User: The target is a 3'-5' exonuclease domain-containing protein from Acereae.
Target sequence: MAKPEVLMAGGMTVLKPEVIYSVGDGRRCLTQFLERMYDHGGDMIVGFDTEWTSYYSVSEEKIQVKLLKFCNQGCVLLLDFAAYGYYVNHFFANDDIVFAGVHLNKSLEMLRKTWGRDIEIRNAVDLSEMAADVLHQPRLTAFGVRALATEVLGQPWKPRPYTLSMTYDPWSGTLGYERIECATIDAYATYKIANKLLSRNCP
Starting antibody Fv, numbered sequentially along each chain: VH: EVQLVESGGGLVQPGGSLRLSCAASGFSIRYVNMHWVRQATGKGLEWVSGISLNGRISYPDSVKGRFTISRENAKNSLYLQMNSLRAGDTAVYYCARGLVGVTPMGGEFDVWGQGTTVTVSS VL: DIQMTQSPSTLSASVGDRVTITCRASQSIINKLAWYQQKPGKAPKLLIYKASTLQSGVPSRFSGSGSGTEFTLTISSLQPDDFATYYCKQSKYGNTFGQGTKVEIK

Here is the predicted structure of the unmutated complex.
């Protein structure tokens, strides 16, 4: 079971995301993800992002969150919608973890629409709002992950493939490499922004 | 430039109440964890309250039900309402900032104020 | 309740000595242990967190070690500025300070 490799822009970092398509594997891999965070003595910050799409069912627009993306340090988990289960809610409710995401409230809104129930993260920070506030640049609230990463981290980030954002198939069985690469970079960039801003306890 | 300044200490009789304030400057309390720690004269440090960046609150049994921590992000200020005060509550009270992403309540206090003195005496 | 016990309570040392202070937790706190320095009339100062991570601006002569229930603060070569009281504190189950260790001039 080989994990795909993702090279960051500049080729210096190799990421091997866990891409997960079942509830059983999801519960196991998330448990291992948590154990590693506790064992390595690193931070308890998780970069969080989603992929979602809309579609019509009986002339009603519906939302489907297709992918959940989590990152701590160099570890990335990508959970396909088939892997979602109640264990994810326990993860969000974990007291030890600060979840950080760009436009995090939008991701939660989309999850609630997908699952049809209220979802809460115990400790959450919106990175676009935090960056705008801390850096005194209100325009940052509108920035996506890659643009915000460039501004906060001071280095270029590979842009999202234009076609991926327009053609996501919610019924595909497995993710192709380009989608895995895109999601991995988003999760990692989100974590790096969070680590930069939160680890320094503001400027 | 990063600074915490406590105020509101004073002399109060047993059973009385007092409200402490802590003004933060050089950073926003919205994105950190905040705490109160006290120290009686000649004694060790005792944690007495914490509030997380998302508003989760914790107290030790010694003050639970009597002390209430709160914050006002717009004024960049932390508060401690102390009710039913006892002689054993006499101490210097410190305001402290906790690191994020280490423990749930941020119990690693990297910035401290100078303290404000509370004396509970008949 | 977690009890945190430091030893010794008081320690006499000379400039240049290696100083070791120990801290014991009544149950495992993994690595959620911090060390603080306090001088008379002053607020405490964070030295070490996560048992062994040195806080920014703290001299490299300070080091921390341990995990689980036993922890050690070491000052490799004591300096005049290091005469103070040192506290350990656990942060896994609320926050509990040790009783303190006073380091005095010999």
């Amino acid at each position: 079971m080989a994990k795909p490799e993702v090279l960051m822009a500049g080729g210096m970092t190799v990421l091997k995301p866990e891409v997960i398509y079942s509830v059983g594997d999801g519960r196991r891999c998330l448990t291992q993800f948590l154990e590693r965070m506790y064992d390595h003595g690193g931070d308890m910050i998780v970069g969080f992002d989603t992929e979602w799409t809309s579609y019509y069912s009986v002339s009603e627009e519906k939302i489907q969150v297709k992918l959940l993306k989590f990152c701590n340090q160099g570890c990335v988990l990508l959970l396909d919608f088939a892997a979602y289960g109640y264990y994810v809610n326990h993860f969000f409710a974990n007291d030890d973890i600060v979840f950080a995401g760009v436009h995090l409230n939008k991701s939660l809104e989309m999850l609630r629409k997908t699952w049809g129930r209220d979802i809460e993260i115990r400790n959450a920070v919106d990175l676009s709002e935090m960056a705008a506030d801390v850096l005194h640049q209100p325009r940052l609230t509108a920035f996506g992950v890659r643009a915000l990463a460039t501004e906060v981290l001071g280095q270029p980030w590979k842009p999202r493939p234009y076609t991926l954002s327009m053609t996501y198939d919610p019924w595909s069985g497995t993710l192709g490499y380009e989608r895995i690469e895109c999601a991995t970079i988003d999760a990692y960039a989100t974590y790096k922004i969070a680590n930069k801003l939160l680890s320094r306890n503001c400027p | 430039e990063v600074q915490l300044v406590e105020s509101g200490g004073g002399l109060v009789q047993p059973g009385g109440s007092l409200r402490l304030s802590c003004a933060a400057s050089g950073f926003s309390i919205r994105y950190v964890n905040m705490h109160w720690v006290r120290q009686a004269t000649g004694k060790g440090l005792e944690w007495v309250s914490g509030i997380s960046l998302n508003g989760r609150i914790s107290y030790p049994d010694s003050v639970k039900g009597r002390f209430t921590i709160s914050r006002e992000n717009a004024k960049n200020s932390l508060y401690l309402q102390m009710n039913s005060l006892r002689a054993g509550d006499t101490a210097v009270y410190y305001c402290a900032r906790g690191l994020v992403g280490v423990t749930p309540m941020g119990g690693e206090f990297d910035v401290w104020g100078q303290g404000t003195t509370v004396t509970v005496s008949s | 309740d977690i009890q945190m016990t430091q030893s010794p309570s008081t320690l006499s040392a000379s400039v240049g000595d290696r100083v070791t202070i120990t801290c014991r937790a009544s149950q495992s706190i993994i690595n959620k242990l911090a060390w603080y320095q306090q001088k008379p009339g002053k607020a405490p100062k964070l030295l070490i967190y996560k048992a062994s991570t040195l806080q920014s601006g703290v001299p490299s002569r300070f080091s921390g070690s341990g995990s689980g229930t036993e922890f050690t603060l070491t000052i490799s070569s004591l300096q005049p500025d290091d005469f103070a009281t040192y506290y350990c504190k656990q942060s896994k189950y609320g926050n509990t300070f040790g009783q303190g260790t006073k380091v005095e001039i010999k």

Reply: All structures and binding effects here are a model's predictions, not measurements.

User: For the first step, is VH Leu53→His better, worse or a tie?

Reply: Far worse, by prediction. This CDR-H2 leucine grazes target Ala124 and Val125, while histidine grazes target Val98, Asn123 and Val125. A polar ring may suit those valines poorly, though such light contacts hardly explain the drop.

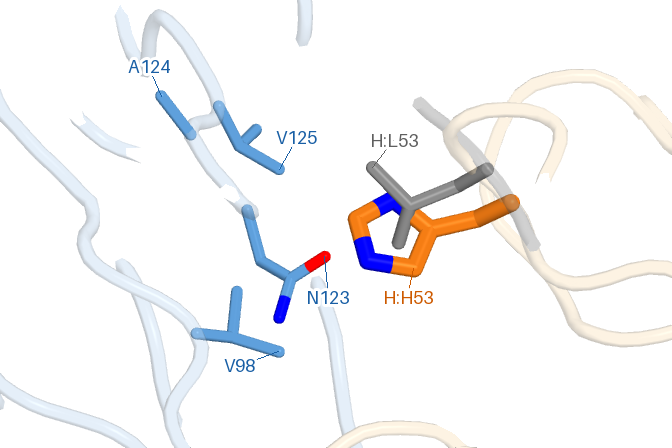
VH Leu53→His beside target Val98, Asn123, Ala124 and Val125, with the old side chain gray, the new orange and the target blue. The close-ups each come from a single predicted structure, whose polar contacts are dashed; the text counts only contacts that most of the models share.

User: Does VH Tyr31→Leu raise, lower or preserve binding?

Reply: It sharply lowers predicted binding. The CDR-H1 tyrosine rests against target Met130, Asp133 and Val134 and hydrogen-bonds to that aspartate. With leucine, the model cannot place the antibody reliably, suggesting that the ring, its hydroxyl or both anchor it.

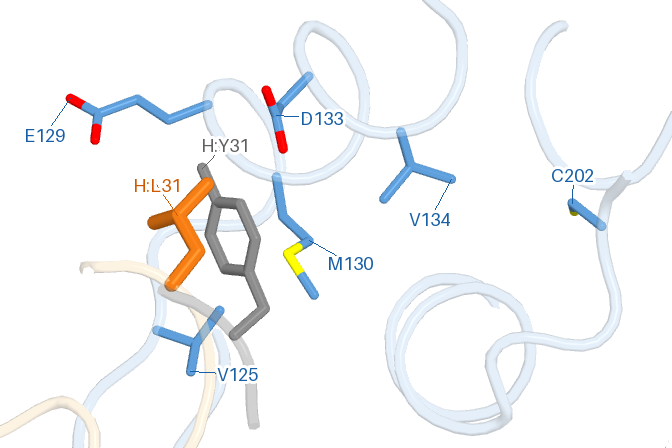
VH Tyr31→Leu near target Met130, Asp133 and Val134.

User: Gain, loss or no change from VL Lys32→Tyr?

Reply: A predicted gain, making this the best design so far. The CDR-L1 lysine has no stable partner, whereas tyrosine lies against target Tyr38. The added aromatic surface probably outweighs two lost CDR-H3 contacts.

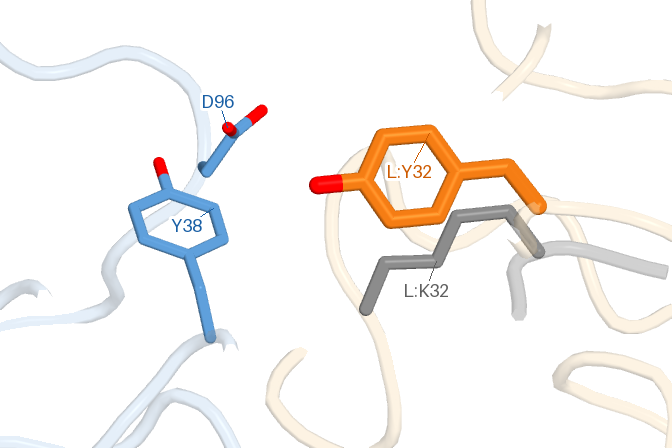
VL Lys32→Tyr with target Tyr38 and Asp96.

User: Which way does binding move with VH Tyr31→Phe plus VH Arg56→Gln?

Reply: Steeply downward, the model predicts. Phenylalanine still covers target Met130 but cannot hydrogen-bond to target Asp133. Glutamine, in CDR-H2, removes a positive charge near target Arg122 and bonds to target Asn123, yet the antibody shifts and VL Tyr32 leaves target Tyr38. The missing hydroxyl is a suspect, but neither swap is isolated.

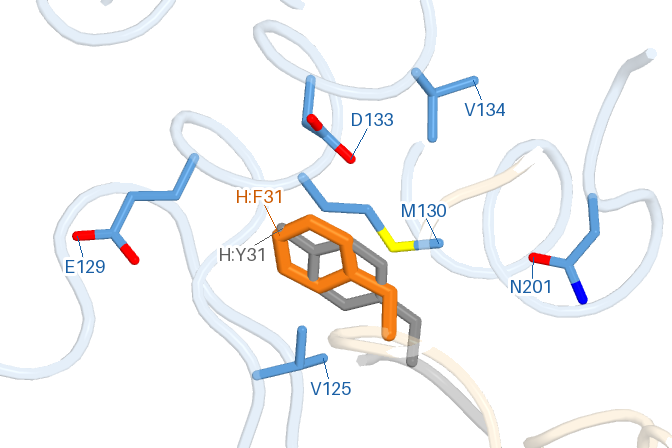
VH Tyr31→Phe near target Val125, Glu129, Met130 and Asp133.

User: Should VH Val102→His with VH Thr103→Arg be avoided?

Reply: Yes, predicted binding drops. In CDR-H3, the arginine forms a new salt bridge with target Asp96, while histidine loses valine's light contact with target Gly42 and Met44. An extra charge pair does not guarantee a gain.

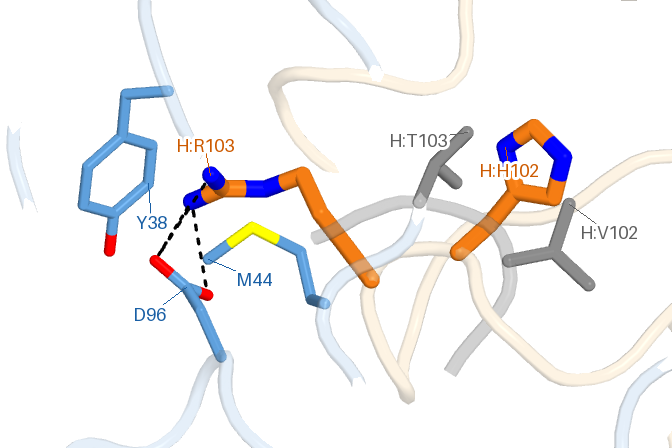
VH Val102→His and Thr103→Arg near target Tyr38, Met44 and Asp96.

User: How would you tag VH Leu99→Tyr with VL Lys50→Ser: better, worse or tie?

Reply: Much worse in the model. Tyrosine reaches target Arg200, where leucine had no steady partner. But in CDR-L2, the short serine loses lysine's packing against target Gly41 and its hydrogen bond to the target Gly42 backbone, which may be the cost.

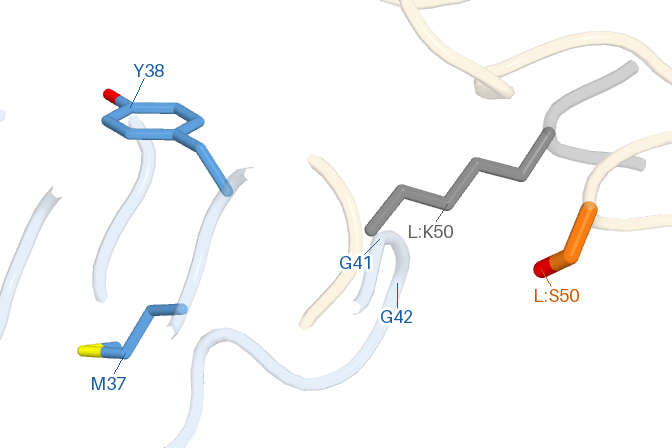
VL Lys50→Ser near target Gly41 and Gly42.

User: Do VH Val32→Leu, Leu53→Tyr, Arg56→Thr and Pro104→Arg together raise, lower or preserve binding?

Reply: They lower predicted binding greatly. VH Tyr53 adds contact with target Val98, and VH Arg104 trades proline's packing on target Asp96 for a salt bridge to target Asp95. VH Thr56 only brushes target Asn123, and VH position 32 remains unengaged. Losing the VH Tyr31 hydrogen bond and the VL Tyr32 packing may outweigh the additions.

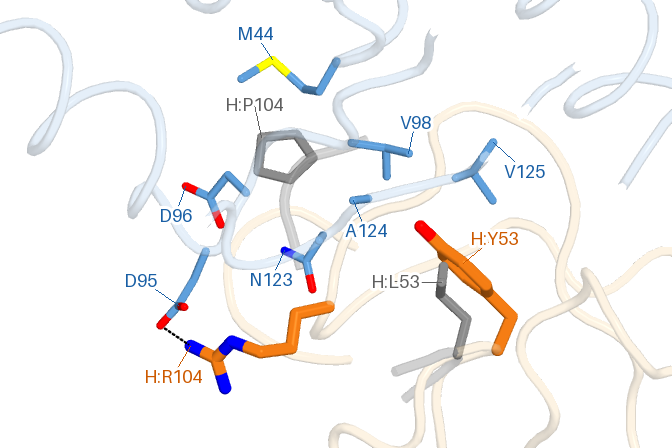
VH Leu53→Tyr and Pro104→Arg with target Asp95, Asp96, Val98 and Val125.

User: Is VH Ser28→Gly with VH Arg97→Ser a gain, a loss or no change?

Reply: A predicted loss. Neither original residue holds the target steadily, and the new serine even hydrogen-bonds to target Arg200. The contacts don't explain this one.

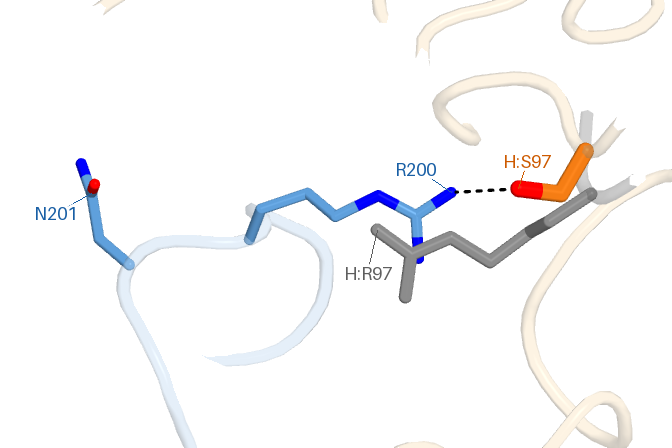
VH Arg97→Ser near target Arg200 and Asn201.

User: In which direction do VH Ser28→Ile and VH Arg30→Tyr take binding?

Reply: Upward, as modelled, and both carry forward. Unlike serine, the CDR-H1 isoleucine packs against target Asp133 and Val134, with a backbone hydrogen bond to target Asn201. Tyrosine gives up arginine's salt bridge to target Glu129, while VH Val2 and Arg97 gain contacts at the target's C-terminus. The new nonpolar packing plausibly helps, though the swaps aren't separated.

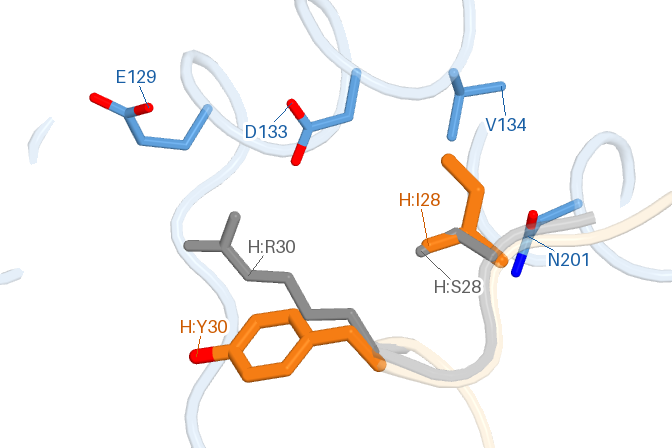
VH Ser28→Ile and Arg30→Tyr with target Glu129, Asp133, Val134 and Asn201.

User: Should the combination of VH Ile28→Val, Arg56→Ser, Arg97→Val and Val100→Asn be avoided?

Reply: Yes, expected binding falls heavily. The pose moves, and VH Val28 retains only target Val134. VH Ser56 loses arginine's salt bridge to target Asp95 and hydrogen bonds to target Arg122 and Asn123. VH positions 97 and 100 let go of target Cys202 and Val98, respectively. No single loss can be blamed.

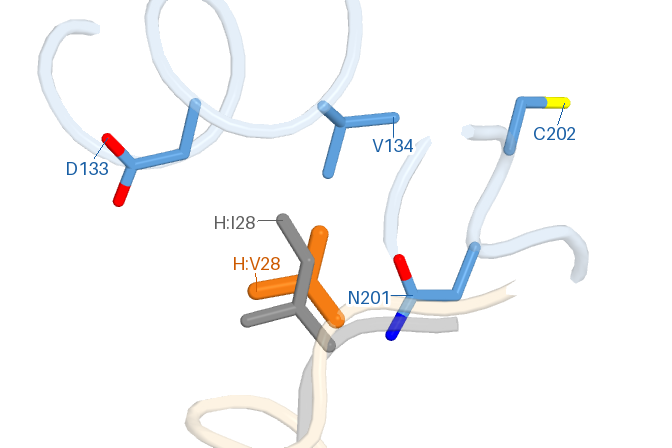
VH Ile28→Val near target Asp133, Val134 and Asn201.

User: Better, worse or tie for VH Tyr30→Lys, Ile57→Thr, Thr103→Gly and Pro104→His?

Reply: Better by prediction, so all four join the best design so far. Lysine gives the unengaged VH position 30 a salt bridge to target Asp133, and VL Tyr32 gains target Asp96. Histidine replaces proline's packing on target Tyr38, Met44 and Asp96 with glancing contacts; glycine touches little, and the new threonine nothing steadily. Charge pairing may help, but the credit is shared.

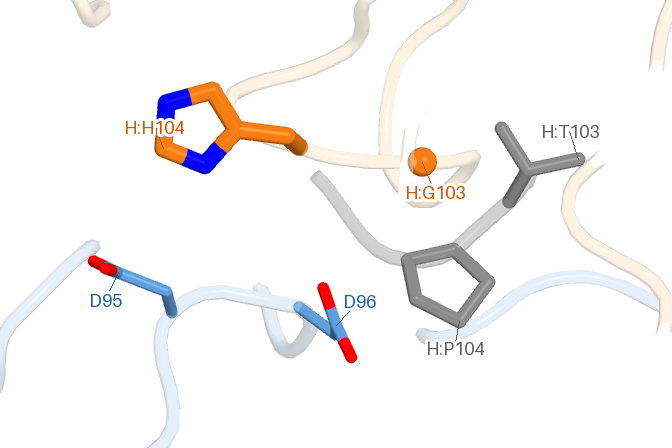
VH Thr103→Gly and Pro104→His near target Asp95 and Asp96, with the old binder laid onto the new pose.

User: Is binding raised, lowered or preserved by VH Tyr31→Ser and Ser52→His with VL Asn31→His and Lys50→Val?

Reply: Lowered a great deal, in the prediction. Serine keeps only target Met130 from tyrosine's contacts, and valine cannot hydrogen-bond to target Gly42. The VH and VL histidines add packing on target Asn123 and Tyr38, respectively, but the antibody shifts and VH Ile28 loses its backbone bond. This fits VH Tyr31 being an anchor, without isolating it.

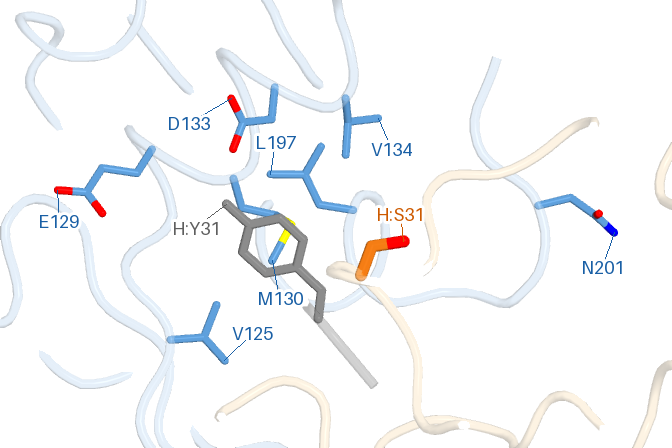
VH Tyr31→Ser near target Val125, Met130 and Asp133.

User: Gain, loss or no change from VH Met105→Arg?

Reply: A computed gain, and it is kept. The CDR-H3 methionine skims target Asp95, while arginine has no lasting contact, so the benefit may be indirect. VH Lys30 gains a salt bridge to target Glu129 and VH Leu99 meets target Cys202, though some nonpolar contacts disappear.

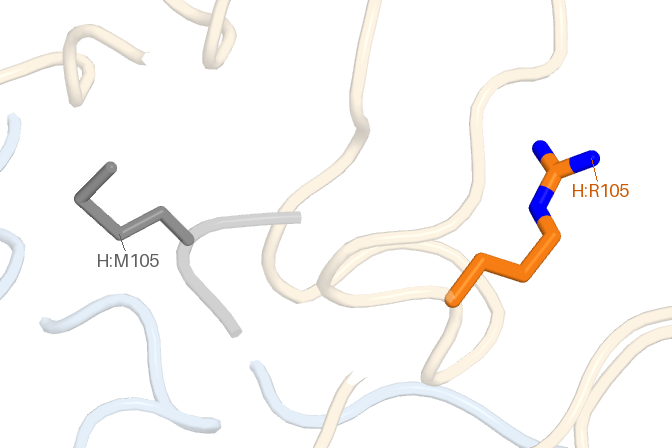
VH Met105→Arg, with the old binder laid onto the new pose and no target residue close enough to draw.

User: Which way does VH Gly101→Ile move binding?

Reply: Downward, by prediction. This CDR-H3 glycine hydrogen-bonds with target Met44, backbone to backbone. Isoleucine loses that bond and merely brushes the surroundings as the pose shifts. Its branched side chain probably prevents such a close approach.

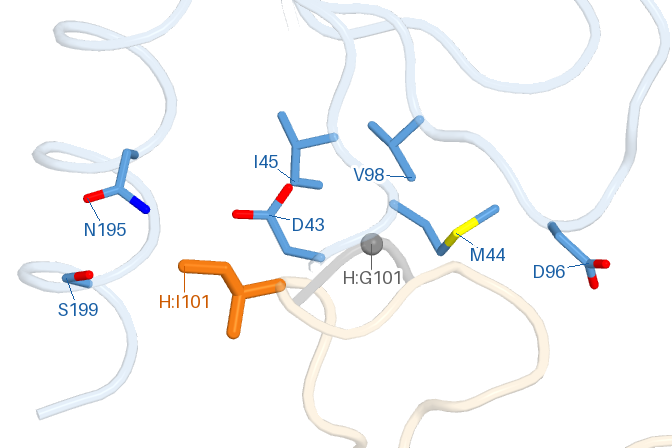
VH Gly101→Ile among target Asp43, Met44, Ile45, Asn195 and Ser199.

User: Should VH Ile28→Tyr be avoided?

Reply: Not necessarily; it is predicted to be about neutral, and isoleucine stays. Tyrosine keeps the packing on target Asp133 and Val134 and the backbone bond to target Asn201. An extra hydrogen bond to the target Asp133 backbone brings no clear benefit.

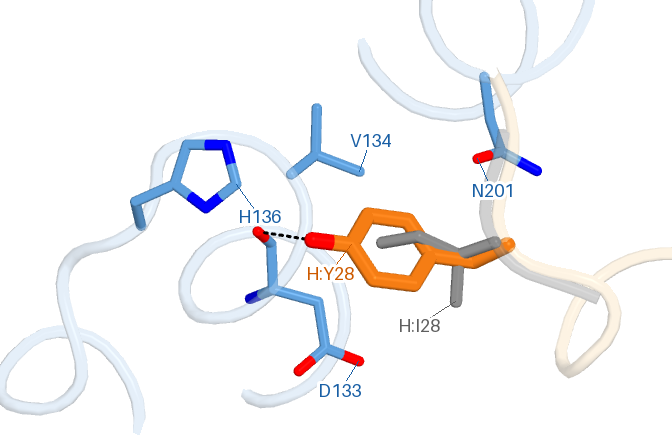
VH Ile28→Tyr with target Asp133, Val134 and Asn201.

User: How would you tag VH Asn54→Leu, Arg97→Trp and Gly103→His with VL Lys50→Leu?

Reply: Far worse, as modelled. VH Leu54 cannot make asparagine's hydrogen bond to the target Ala124 backbone, and VH Arg56 loses its salt bridge to target Asp95. Tryptophan trades target Cys202 for Arg200, histidine adds packing on target Tyr38 and Met44, and VL position 50 stays marginal. The added packing apparently cannot replace the polar links.

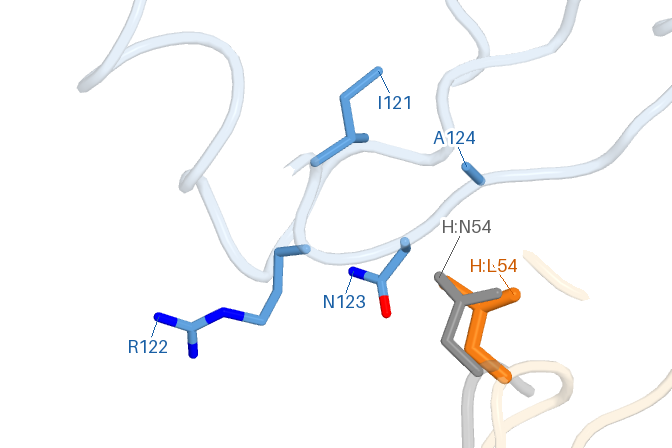
VH Asn54→Leu near target Arg122, Asn123 and Ala124.

User: Which design comes out best overall?

Reply: The one with VL Tyr32 and VH Ile28, Lys30, Thr57, Gly103, His104 and Arg105. It is predicted to bind far better than the start, with a confidently modelled interface.
Its sequence: VH: EVQLVESGGGLVQPGGSLRLSCAASGFIIKYVNMHWVRQATGKGLEWVSGISLNGRTSYPDSVKGRFTISRENAKNSLYLQMNSLRAGDTAVYYCARGLVGVGHRGGEFDVWGQGTTVTVSS VL: DIQMTQSPSTLSASVGDRVTITCRASQSIINYLAWYQQKPGKAPKLLIYKASTLQSGVPSRFSGSGSGTEFTLTISSLQPDDFATYYCKQSKYGNTFGQGTKVEIK

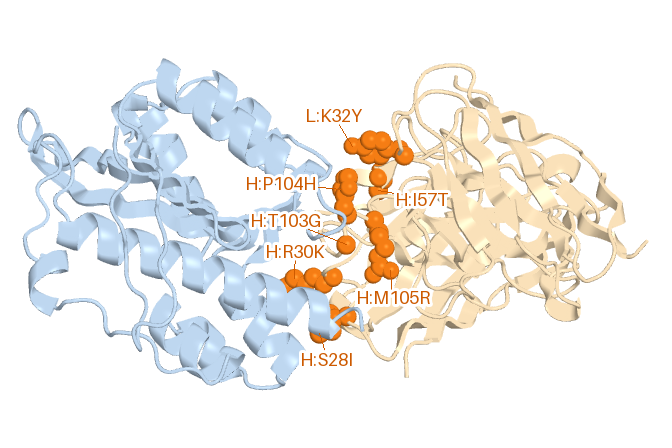
The final complex, with the target pale blue, the binder pale orange and side chains that differ from the start as orange spheres.

User: What does this target want from a binder?

Reply: The predictions favor a CDR-H1 fitted to the target helix spanning Glu129 to Val134: tyrosine at VH 31 for packing and hydrogen bonding, isoleucine or tyrosine at VH 28, and possibly lysine at VH 30 for the acidic residues. They also favor glycine at VH 101 against the target Met44 backbone, tyrosine at VL 32 near target Tyr38 and Asp96, and arginine at VH 105, apparently acting indirectly.

On evidence from combined swaps, they favor keeping VH Asn54 and Arg56 to bond with target Arg122 to Ala124 and Asp95, VH Val100 against target Val98, and VL Lys50 near target Gly41. They disfavor replacing VH Tyr31, histidine at VH 53, bulk at VH 101, and new contacts that come at the expense of established hydrogen bonds.